Q: The target is ribosomal protein S18 acetylase RimI from Cohaesibacter: MAIRVAKQDDAGALAALSIEVWLHTYCRPGIPPVFAAYAQETFTPDNMAALIADKDQHLLVDGVDYAGQEGLRGYLRWSCPSKRPLPACPAAEIDTLYVRERHKGQGIGTTLLEASYADMRKAGHDAAFLVVNAENEEAVSYYLRKGFKTLGESWFEIEDGRYLNFVMQKEFGI

The starting design is an 81-residue minibinder: MKFRFFFFHGDRLLYMFYVFLWELDREMKRLGVSEEEREEKAKEFFREFRRNEERIRKMSPEEQFRELLRMYREMLKAVNQ

Here is the predicted structure of the unmutated complex.
């Protein structure tokens, strides 16, 4: 068994997994106190439980047998409704795809994505979008290989700053 | 006030800066600063980051953290006066 819908009992493991993935990404030289505080206040069991309970949020987890219990290796969150950056965006958005660094390269991300397409199709969607920072070439390349196509660009704008994002779409019927 | 940084797909430097924005707001709340003043200070901090962004992006991750921390401390110092 690999992919299933998240349960309330997963909240603690999901919080821990989120902290682990976040720290790996952003705290490479070490974990400064300000970053530790942010991670611990953002990725809490209560926050994950709230996401699991939210009717507009849909969490899928990848798990393996771990000494008679289930050990989580990654998760995907998709949402509908979502804040669509372009009029052409489908209603469903893939918000988060986290895989533990230790378990990368085993197809977990692909399996979570494919399960999410089935889940979204069951909910009446025939496509989804996601938003990727344009400078993240690895992520852009990954989603292109998964059959996403670029719909357009959006900009994160604040004061005099503009940060380019690609808006990418996957159609499930193809 | 919620930045939607997709940190799986996001800009690492911008996210590091966002964490310092979060900390500045948190500290200003502790000091009793009004929401209006906190928002104005956050905009000021973001403008300062933007003025230095190109230079900061050329630094190593450790140097980037030090520079962002220095900028944060200057912003906080102005609040405490």

Where do they meet?

A: The binder's first helix lies against target W22, Y26, V34, F35 and Y38, its second meets the target stretch from I158 to Y163, and its third touches target P32, V34 and F35. All structures and outcomes here are computed, with no binding measured. Each mutant is compared with the incumbent, the best design so far.

Q: How do the replacements F7Q, R12F, F46I and E53S affect recognition of the target?

A: Predicted recognition suffers. No reliable pose emerges, so the cause is unclear. The original residues 7 and 12 contact target Y26, while 46 and 53 lie against target Y163.

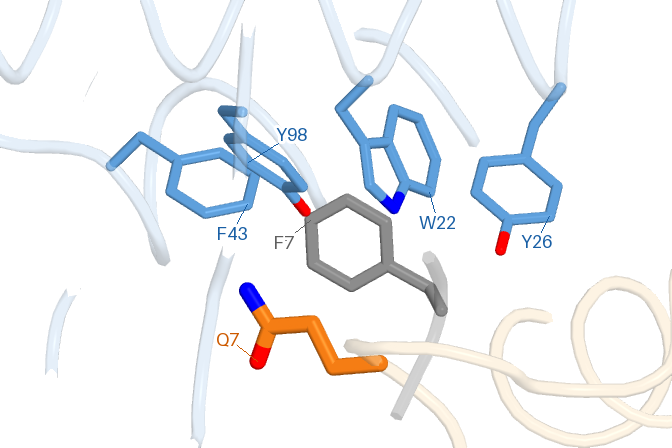
F7Q near target W22, Y26, F43 and Y98, with the old side chain gray, the new one orange and target residues blue. In every panel, a dashed line is a polar contact in that particular model; the text follows the consensus of the predictions, so the two can differ.

Q: Weaker or stronger with F3Q and K43R?

A: Neither, as modelled. Residue 3 leaves target F156 and I158 and only grazes Y38 and T42, while residue 43 still meets target E159. The aromatic contact at 3 seems dispensable.

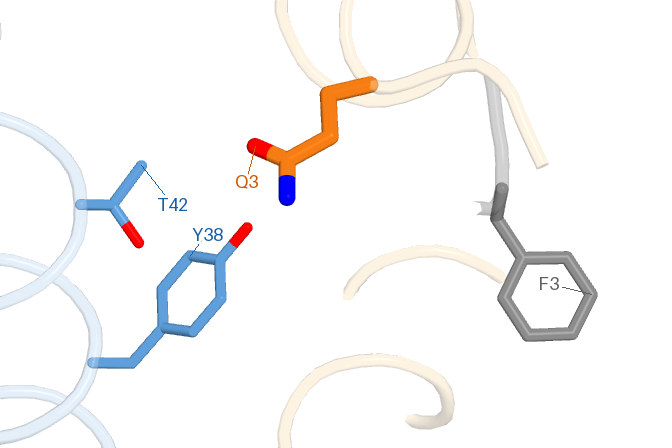
F3Q near target Y38 and T42, with the old binder overlaid on the new pose.

Q: Is the mutant with R12E and R50E a gain or a loss?

A: Seemingly a loss in predicted binding. E12 turns a like-charge encounter with target R28 into a salt bridge, but residue 50 loses its hydrogen bond to the target D160 backbone and its packing on Y163. A glutamate beside that acidic loop may cost more than the bridge repays.

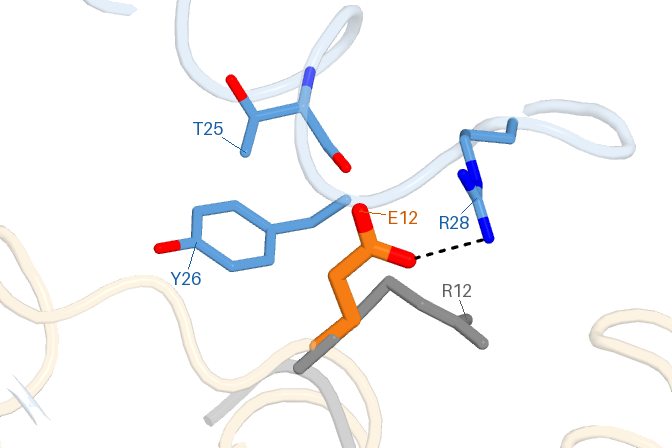
R12E beside target T25, Y26 and R28.

Q: Do F46Q and R57E enhance affinity over the incumbent?

A: No, predicted affinity is diminished, and the pose shifts. Q46 hydrogen-bonds to the target E159 backbone but leaves Y163, and residue 57 loses its faint touch on that same tyrosine. Either could be responsible.

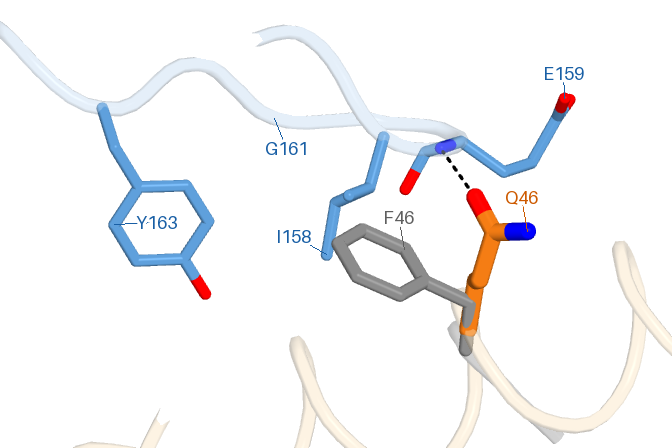
F46Q among target I158, E159, G161 and Y163.

Q: With R26K and E53R, does the binder become less sticky?

A: Yes, less sticky by prediction, with no dependable pose to inspect. The incumbent's R26 forms a salt bridge with target E41, and its E53 hydrogen-bonds to target Y163. Lysine keeps the charge at 26, whereas arginine reverses it at 53, but their effects cannot be separated.

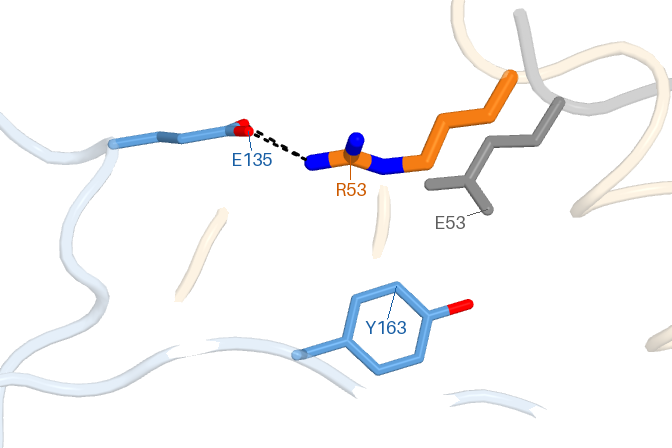
E53R near target E135 and Y163.

Q: Does the mutant with F7Q and E53K bind less or more avidly?

A: Less avidly, the model suggests, again without a settled pose. The incumbent's hydrogen bond from residue 7 to target Y26 uses the binder backbone, which glutamine also has. All three unplaced mutants replace E53, hinting that its bond to target Y163 matters.

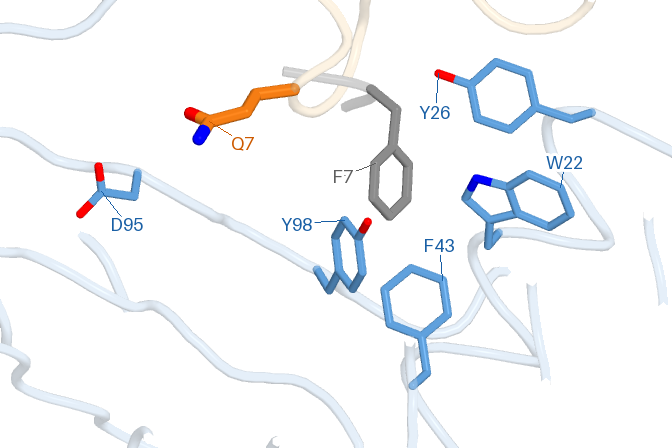
F7Q near target W22, Y26, F43, D95 and Y98, with the mutant overlaid on the earlier pose.

Q: What do F7R and F46I do to recognition?

A: It looks essentially the same in the prediction. R7 trades the bond to target Y26 for a salt bridge with E93. I46 loses target Y163 but keeps I158 and E159, so a smaller hydrophobic side chain seems adequate there.

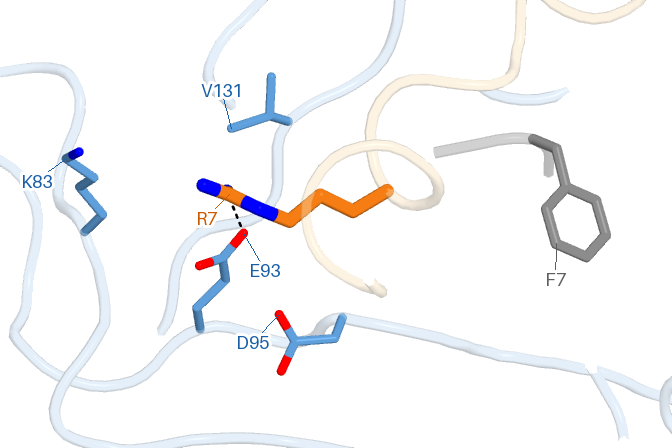
F7R near target K83, E93, D95 and V131, with the old binder overlaid on the new pose.

Q: Weaker or stronger with E23Y and P61E?

A: Stronger, as predicted, and this becomes the incumbent. Y23 keeps target V34 and adds A37, small nonpolar residues that plausibly suit a ring better than a carboxylate. Residue 61, which only brushed target P29, now forms a salt bridge with R28. Both may contribute.

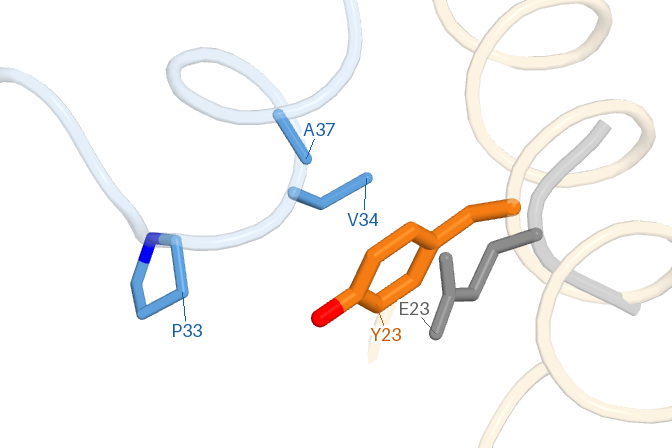
E23Y against target P33, V34 and A37.

Q: Are Y23T and R57V a gain or a loss?

A: A predicted loss. The shorter T23 reaches target V34 but not A37. Valine at 57 gives up the salt bridge that the incumbent's arginine makes with target E135. Either missing contact could account for it.

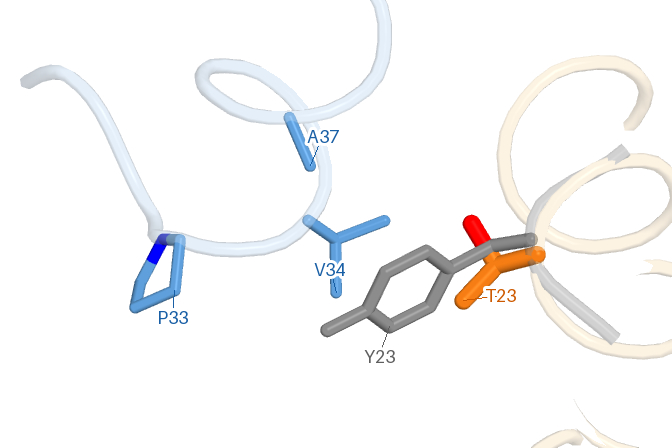
Y23T beside target P33, V34 and A37.

Q: Do D11N and F65M enhance affinity?

A: Yes, computed affinity is enhanced, and both are carried forward. N11 stays against target N133 without placing a negative charge near E135, which probably eases repulsion. The flexible M65 keeps target P32 and F35 but releases V34.

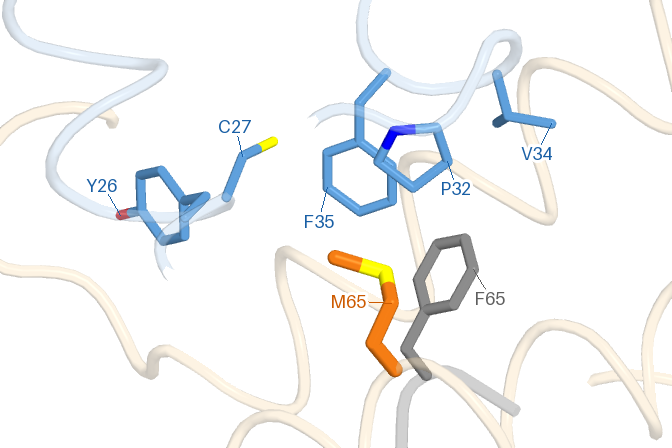
F65M among target Y26, C27, P32, V34 and F35.

Q: Is the binder less sticky with R4F, F8Y, W22Y and R26H?

A: Yes, far less sticky in the model. F4 escapes the like charge of target K83 but finds no steady partner. Residue 8 leaves target D95, T96 and L97. Binder Y22 hydrogen-bonds to target E41 but loses A37, and H26 loses the salt bridge to E41. The blame cannot be assigned to one replacement.

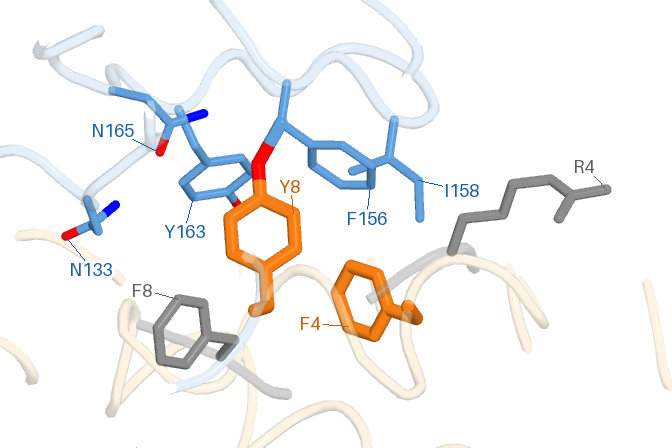
F8Y and R4F with target N133, F156, I158, Y163 and N165, the old binder overlaid on the new pose.

Q: Less or more avid binding with Y15F and E61D?

A: Equally avid, by prediction, so the incumbent stays. Without the hydroxyl, residue 15 loses its hydrogen bonds to target W22 and Y38 but still rests against both and Y26. D61 forms a salt bridge with target R28, which the incumbent's E61 only skims. Those hydrogen bonds seem expendable, unless the bridge compensates.

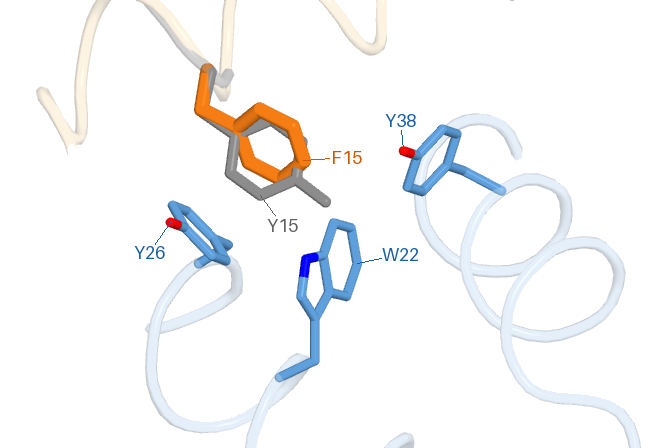
Y15F among target W22, Y26 and Y38.

Q: How do N11D and E53M affect recognition?

A: Predicted recognition suffers greatly. D11 puts a negative charge back near target E135, and M53 touches target Y163 but loses the hydrogen bond. Both fit earlier hints, though neither is tested alone.

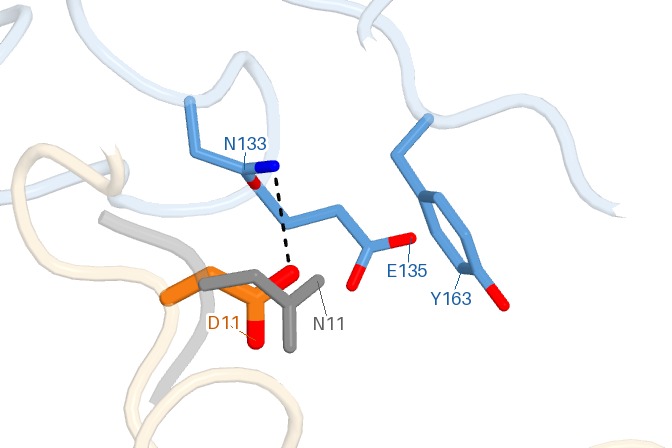
N11D near target N133, E135 and Y163.

Q: Weaker or stronger with F8V and Y15F?

A: Weaker, as computed. F15 again keeps its aromatic neighbours without the hydrogen bonds. V8 retains target T96 and gains Y98 and a backbone bond to N136, but loses D95 and L97. Since Y15F was tolerated alongside E61D, losing the ring at 8 is the likelier cause.

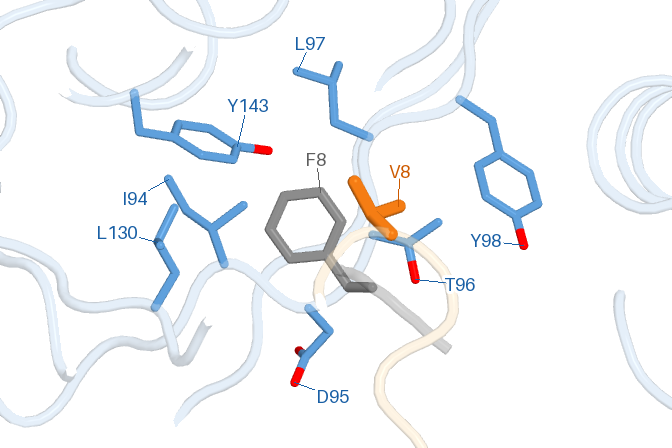
F8V near target I94, D95, T96, L97, Y98, L130 and Y143.

Q: Are H9I, Y15D, F20Q and F46I a gain or a loss?

A: A predicted gain, with a shifted pose, and this becomes the incumbent. Residue 9 gives up hydrogen bonds to target N133 and Y143 and settles against F156 and Y163, rings well suited to isoleucine. D15 leaves target W22 and Y38 but hydrogen-bonds to Y26. Q20 largely withdraws from target V34 and F35, while I46 keeps I158 and E159. The benefit may come from the rearrangement as a whole.

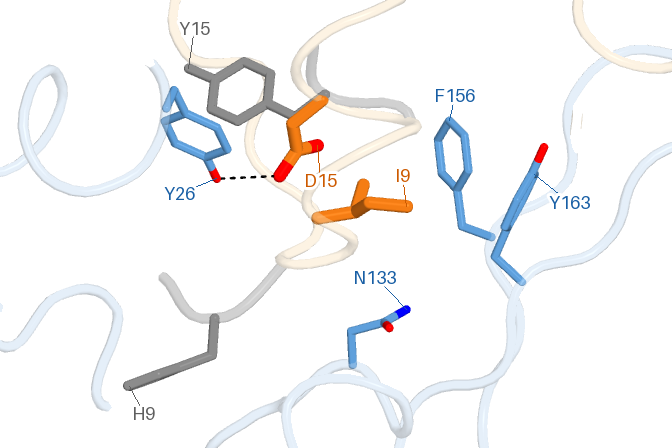
H9I and Y15D with target Y26, N133, F156 and Y163, the old binder overlaid on the new pose.

Q: Which design is best overall?

A: That last mutant, predicted to be far better than the start, with a confidently modelled interface. It carries H9I, D11N, Y15D, F20Q, E23Y, F46I, P61E and F65M: MKFRFFFFIGNRLLDMFYVQLWYLDREMKRLGVSEEEREEKAKEFIREFRRNEERIRKMSEEEQMRELLRMYREMLKAVNQ

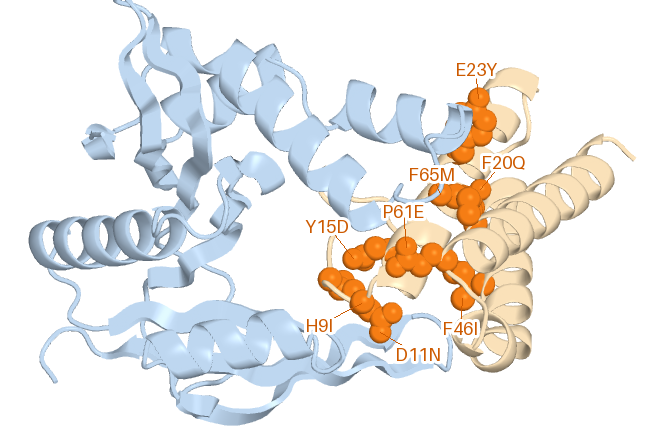
The final complex, with the target pale blue, the binder pale orange and side chains that differ from the start as orange spheres.

Q: What does this target want from a binder?

A: The predictions favor hydrophobic cover on two patches. Target W22, V34, F35, A37, Y38 and F43 take binder F8, V19, W22 and Y23, with M65 and L69 extending over target P32. Target F156, I158 and Y163 take binder F7, I9, L14 and I46.

Around these they favor matched polar partners: binder arginines at 26, 50 and 57 for target E41, D160 and E135, a neutral N11 beside target E135, and hydrogen-bond acceptors at 15 and 53 for target Y26 and Y163.

They argue against acids at binder 11 and 50, shrinking the side chains at 8 or 23, and replacing R26, E53 or R57. Every replacement came with others, so these preferences remain inferences.